A proline in a loop between a helix and a strand marked the site on the target, a bacterial ABM domain-containing protein. Around it lay backbone groups available for hydrogen bonding, a phenylalanine and the start of the chain. The binder was an 85-residue minibinder. Nothing was measured: all structures and effects on binding were computed.

Target sequence: MSIWVILKSQVKSEKYDDLMGFLEKNLPRVRSFPGCFGVSVQRSSDDRTMLFQERWLSRSHHESYLESISQNGVMEALAGFLEKPPEILYLEDVDI

Starting binder: DKEIVKKLAAKTIKEVNASTAKTVRVKANIKDYGLSPKEKDRIELILLALQELLMKKLSGVYVSVKAERDAEDGDFYIYIEIYRQ

Predicted structure:
């Protein structure tokens, strides 16, 4: 039922610390959004790539979250830290 | 499963009310609620219902829920974190 949602982001030069401050305030909000069952964050050693590994009940629950942040200004604020829109992958578990 | 959700919510609310900490962490072994790790869809619907109920009943909080196997004991748990805003 639940799926992985992977967001791969390219962080603007010298924006890493500002992004970390933004995320510290905003990750509790995404983690509490209905149907979110976890968010973990990884970075590349040069701080230019940031990966969000998220567990969602469905793609539709994640799309509802995206709609919510597109209307409250969070998406625009996040975009200000990034070189381009994140790459988003919707992935199902493989039973092996 | 409404009763399992109510029990988990009551347990969580009791711990939140007993603490002044910014973050309150609760974990519950699914075996104590008659659940099996094989019942993934059922557990995930319980998680959603629990998340929504706790956000409705508690003011000024964020509610994080997940279910996973504990690496140390191998048992499957529901983890609940309540962050005071």
């Amino acid at each position: 039922m639940s799926i992985w949602v992977i967001l791969k982001s390219q962080v603007k030069s010298e924006k890493y610390d500002d992004l970390m401050g933004f995320l510290e305030k905003n990750l509790p909000r995404v983690r509490s959004f209905p149907g979110c069952f976890g968010v973990s964050v990884q970075r590349s050693s040069d701080d230019r790539t940031m990966l969000f590994q998220e567990r969602w009940l469905s793609r539709s629950h994640h799309e509802s979250y995206l709609e919510s942040i597109s209307q409250n200004g969070v998406m625009e604020a996040l975009a200000g830290f990034l070189e381009k829109p994140p790459e988003i992958l919707y992935l199902e578990d493989v039973d092996i | 499963d409404k009763e399992i959700v109510k029990k988990l919510a009551a347990k969580t609310i009791k711990e939140v009310n007993a603490s002044t900490a910014k973050t309150v962490r609760v974990k519950a072994n699914i075996k104590d609620y008659g659940l099996s790790p094989k019942e993934k869809d059922r557990i995930e619907l319980i998680l959603l219902a629990l998340q929504e109920l706790l956000m409705k009943k508690l003011s000024g909080v964020y509610v994080s829920v997940k279910a996973e196997r504990d690496a140390e004991d191998g048992d499957f748990y529901i983890y609940i974190e309540i962050y005071r805003q």

In the binder's second helix, D41 and L45 met target M1, E44 hydrogen-bonded to target S2, and L47 rested on target F37. Binder L48 and E52 touched the loop proline, P34, while binder Q51 hydrogen-bonded to the target backbone at R31, S32, F33, G35 and C36. The binder's second strand contributed Y62 and V65. Each mutant was made from the baseline, the best design so far, and compared with it.

The L45V mutant was predicted to perform far worse than the baseline. Leucine had reached target M1; valine made no steady contact, and binder D41 lost its hydrogen bond to the M1 backbone. Valine is shorter and less suited to helices, either of which may have mattered.

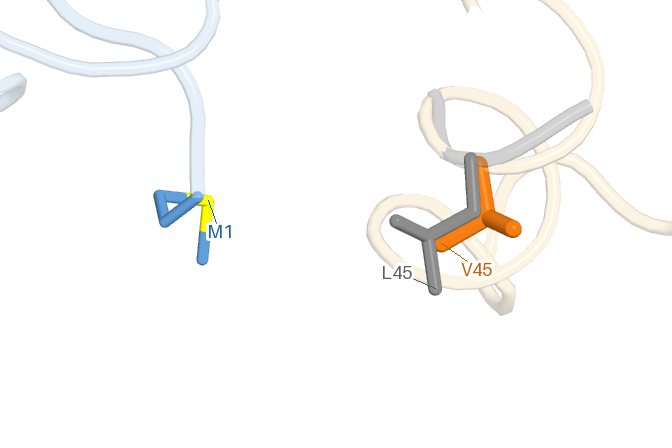
L45V beside target M1, with the old side chain gray, the new one orange and target residues blue. These views use one predicted model apiece and draw its polar contacts as dashes; the description keeps to bonds found in a majority of the models.

With D41E+L48Y+K66R, predicted binding deteriorated. Tyrosine kept the leucine's contacts with target P34 and L57 and added G35 and F37, but binder E41 lacked the aspartate's hydrogen bond, and binder L45 left target M1. Strand position 66 only grazed target F37, before and after. Broader contact had brought no net gain.

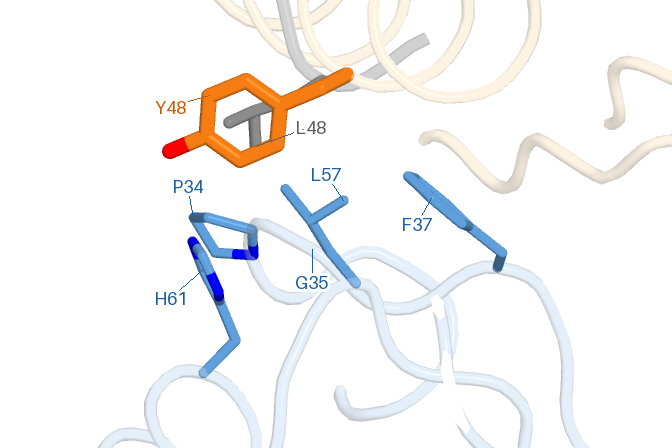
L48Y with target P34, G35, F37, L57 and H61.

L48R+Q51I+M55A was modelled as a much weaker binder, with no reliable placement on the target. It put a charge where leucine had met nonpolar side chains, removed the amide that bonded to the target loop, and shortened a residue skimming target S32. Either of the first two changes could plausibly have disrupted binding.

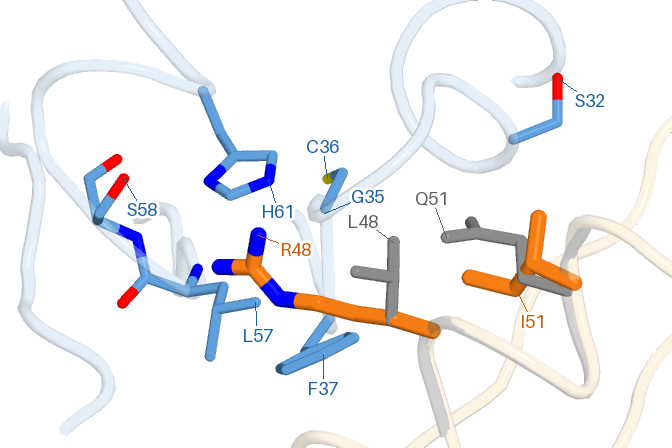
Q51I and L48R, laid onto the earlier design's pose, with target S32, G35, C36, F37, L57, S58 and H61.

R25P was likely on a par with the baseline in computed binding. Neither arginine nor proline at this position in the binder's first strand made steady contact with the target. The mutation was not kept.

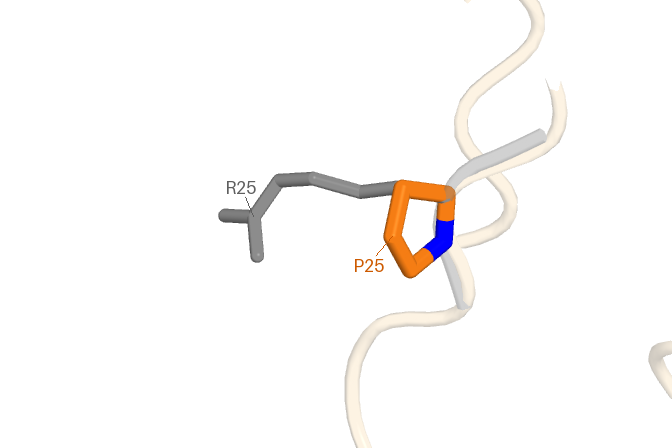
R25P, with no target residue close enough to be drawn.

Against the target, L47F+Q51I+K66F was predicted to fare far worse. No dependable complex emerged. Aromatic rings replaced two binder residues near target F37, and position 51 again lost its amide. An isoleucine side chain cannot hydrogen-bond to backbone, although crowding by the rings was also possible.

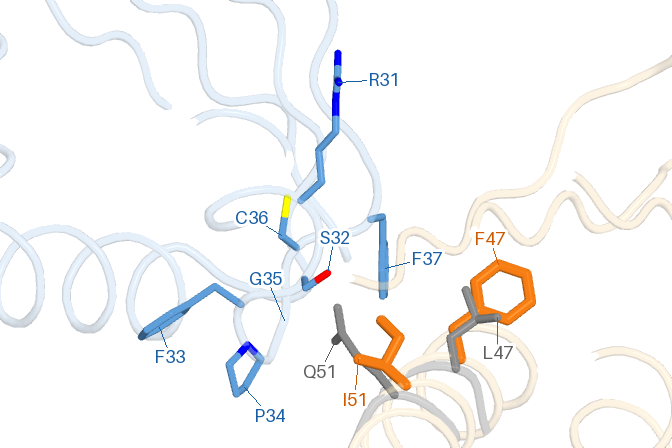
Q51I and L47F with target R31, S32, F33, P34, G35, C36 and F37.

For L45E+L48E+E52Q, modelled binding fell sharply, and the arrangement of the complex was uncertain. Two leucines that had covered target M1, P34 and L57 became acidic, while position 52, beside target P34, lost its charge. Burying carboxylates against nonpolar groups is costly, which was a likely contributor.

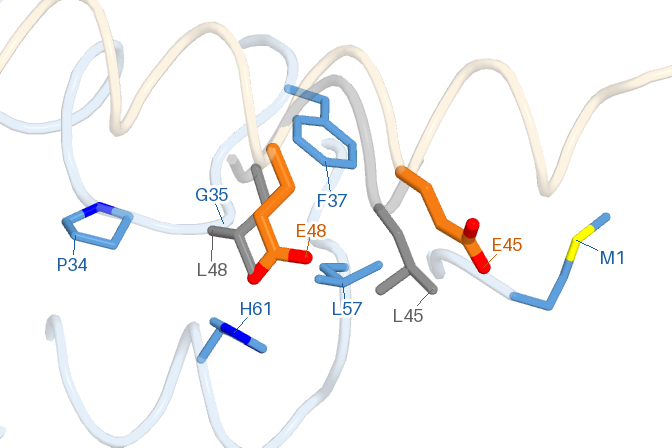
L48E and L45E with target M1, P34, G35, F37, L57 and H61.

S64A was about equal to the baseline in predicted binding. Serine in the binder's second strand had brushed target R31, and alanine settled against it more fully. The hydroxyl seemed dispensable, but the mutation was not adopted.

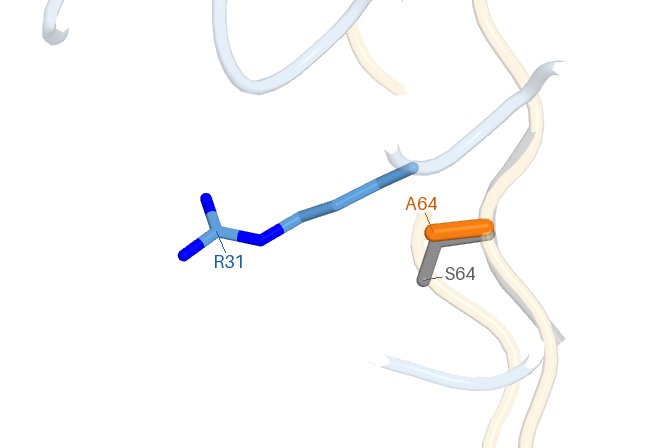
S64A beside target R31.

L48M was expected to bind far more loosely. Leucine had nestled against target P34 and L57, whereas the methionine mutant could not be placed with confidence. Both residues are hydrophobic, so leucine's branched, less flexible shape probably mattered.

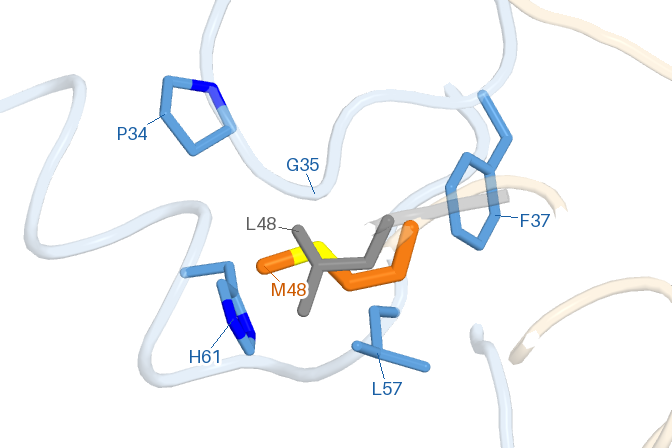
L48M with target P34, G35, F37, L57 and H61.

The D41Y+M55A+Y62D form performed worse in the prediction. Binder Y62 had lain across target P28, R29 and S32, hydrogen-bonding to R29. Aspartate still touched P28 and S32, forming a salt bridge with R29 and a hydrogen bond to S32. However, binder Y41 scarcely reached target M1, binder L45 gave way to K40 there, and binder A55 made no steady contact. The new polar bonds apparently did not offset the losses.

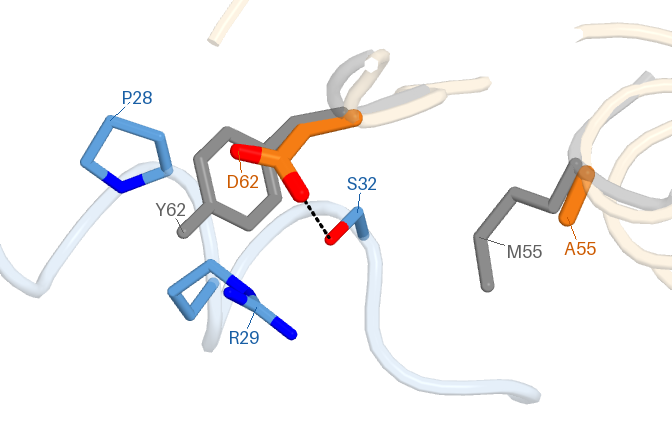
Y62D and M55A with target P28, R29 and S32.

With E52K, computed binding persisted essentially unchanged, as did the baseline. Lysine leaned on target P34 as glutamate had, suggesting that the side chain's hydrocarbon stem counted more than its charge. Binder D41 lost its hydrogen bond to target M1 without evident penalty.

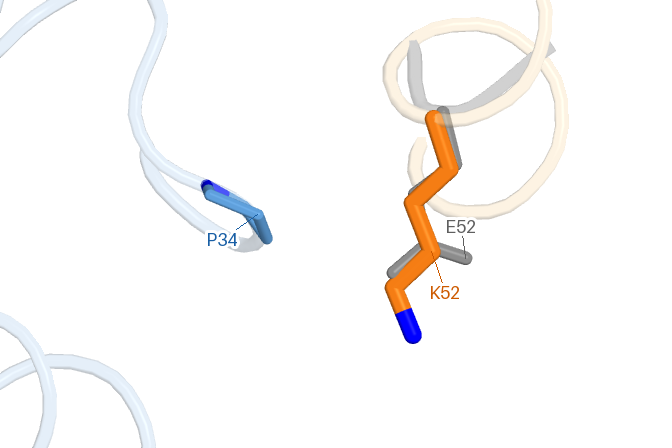
E52K beside target P34.

V63E was a weaker binder in the model. Both side chains only skimmed target R31 and S32, but contacts shifted elsewhere. Binder D41 and L45 left target M1, while binder K40, M55 and S64 engaged target M1, P34 and R31, respectively. The local contacts did not explain the decline; glutamate may have suited the strand less well than valine.

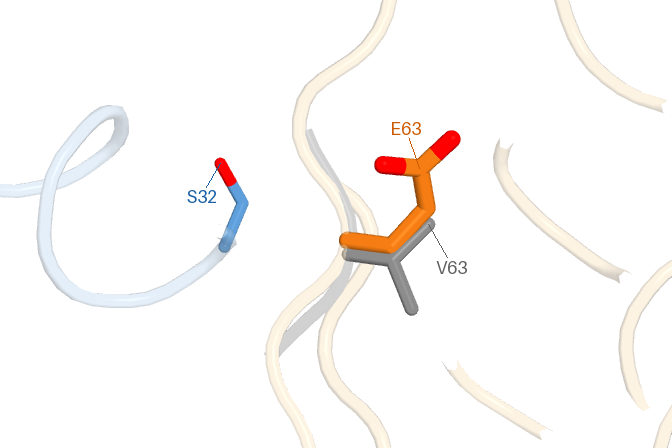
V63E beside target S32.

K40Q+D41E+Y83Q was predicted to bind more tightly and became the baseline. Binder Q40 gained contact with target M1, and Q83, in the binder's third strand, reached target P28; neither predecessor had made steady contact. Binder E41 retained only a glancing touch on M1, and binder L45 lost its contact, so that contact alone was unlikely to explain the L45V result. No single mutation could be credited for the gain.

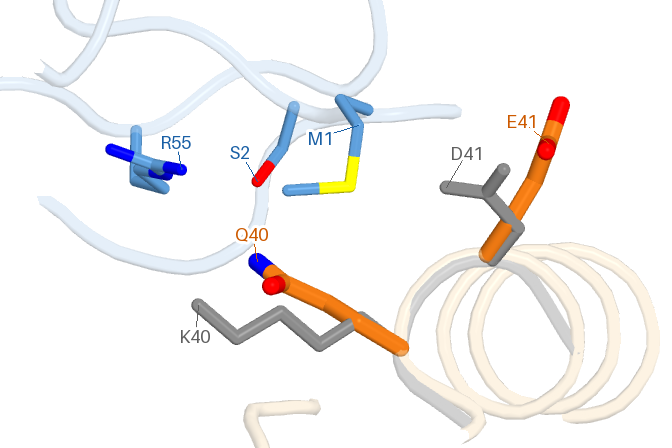
K40Q and D41E with target M1, S2 and R55.

Against the target, E41Q+L47Y+S64E performed far worse in the model. No trustworthy pose was found. Binder positions 41 and 64 had been marginal contacts with target M1 and R31, while L47 had rested on target F37. An aromatic residue at 47 again accompanied a large decline, though again alongside other mutations.

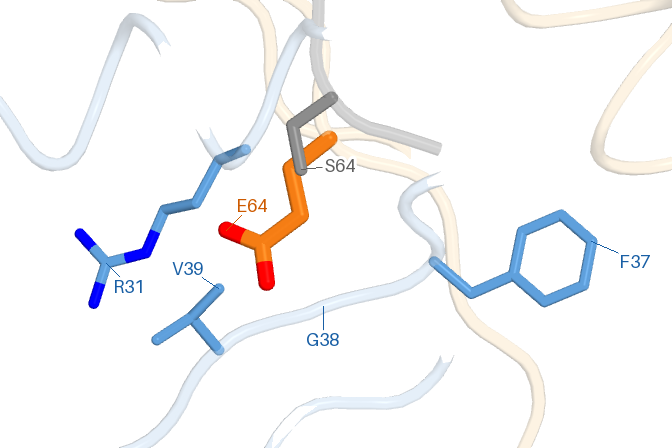
S64E with target R31, F37, G38 and V39.

With M55L, predicted binding improved, and the mutation was carried forward. Methionine had grazed target S32, whereas leucine sat against target P34; binder S64 also closed on target R31. A compact, branched side chain probably complemented the proline ring better.

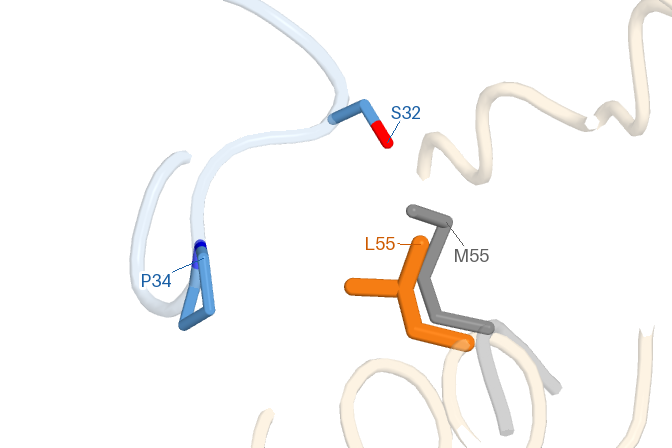
M55L with target S32 and P34.

L45E+L48Y+V65I was modelled as a weaker binder than the baseline. Position 45 remained out of steady contact. Tyrosine added target G35 and H61 to the leucine's contacts, but isoleucine only brushed target F37, on which valine had rested. Binder E44 gained target M1, yet binder Q51 lost its bonds to target R31 and S32, and binder S64 left R31. The bulkier residues may have displaced the binder from the loop.

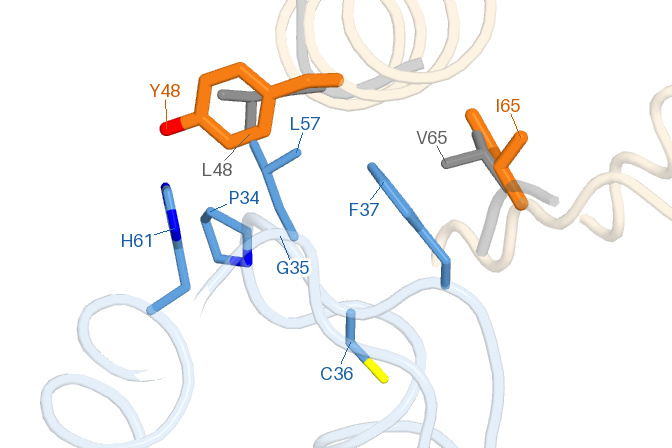
L48Y and V65I with target P34, G35, C36, F37, L57 and H61.

Q40K+E41G+E44L was expected to bind much more loosely. Neither binder K40 nor G41 held target M1. Leucine at 44 touched target M1, S2, F37 and L57, but could not reproduce glutamate's hydrogen bonds to the S2 side chain and backbone. That loss may have been compounded by glycine destabilizing the helix.

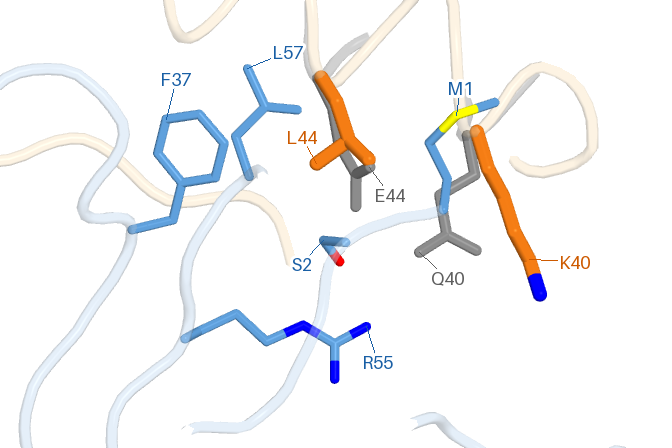
E44L and Q40K with target M1, S2, F37, R55 and L57.

The best design carried K40Q+D41E+M55L+Y83Q. It had a confidently modelled interface and was predicted to bind far better than the starting binder.

Final binder: DKEIVKKLAAKTIKEVNASTAKTVRVKANIKDYGLSPKEQERIELILLALQELLLKKLSGVYVSVKAERDAEDGDFYIYIEIQRQ

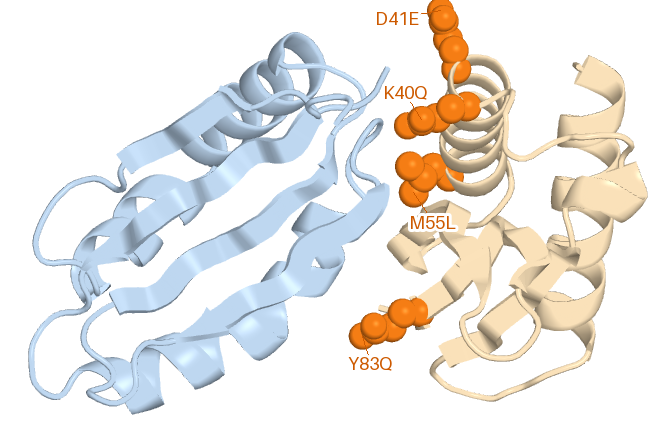
The final complex, with the target pale blue, the binder pale orange and side chains differing from the start shown as orange spheres.

The predictions favored a binder that combined hydrogen bonds to the target backbone with closely fitted nonpolar side chains. Binder Q51 offered an amide to the stretch from target R31 to C36, and binder E44 a carboxylate to target S2, although neither was mutated alone. Leucines at binder positions 48 and 55 suited target P34, each outperforming methionine, while position 52 tolerated either charge. Binder L47 and V65 covered target F37. Binder Y62 spanned target P28, R29 and S32, beside a backbone hydrogen bond from binder V63 to S32 and a small residue at 64 against target R31. Binder Q40 and Q83 met target M1 and P28 at the edges.

The clearest mutations to avoid were L45V, L48M and V63E, each predicted to weaken binding by itself. Charged or aromatic residues at 48, aromatic residues at 47, and hydrophobic replacements at 44 or 51 were disfavored only in combinations. Enlarging a side chain's footprint on the target did not reliably improve predicted binding.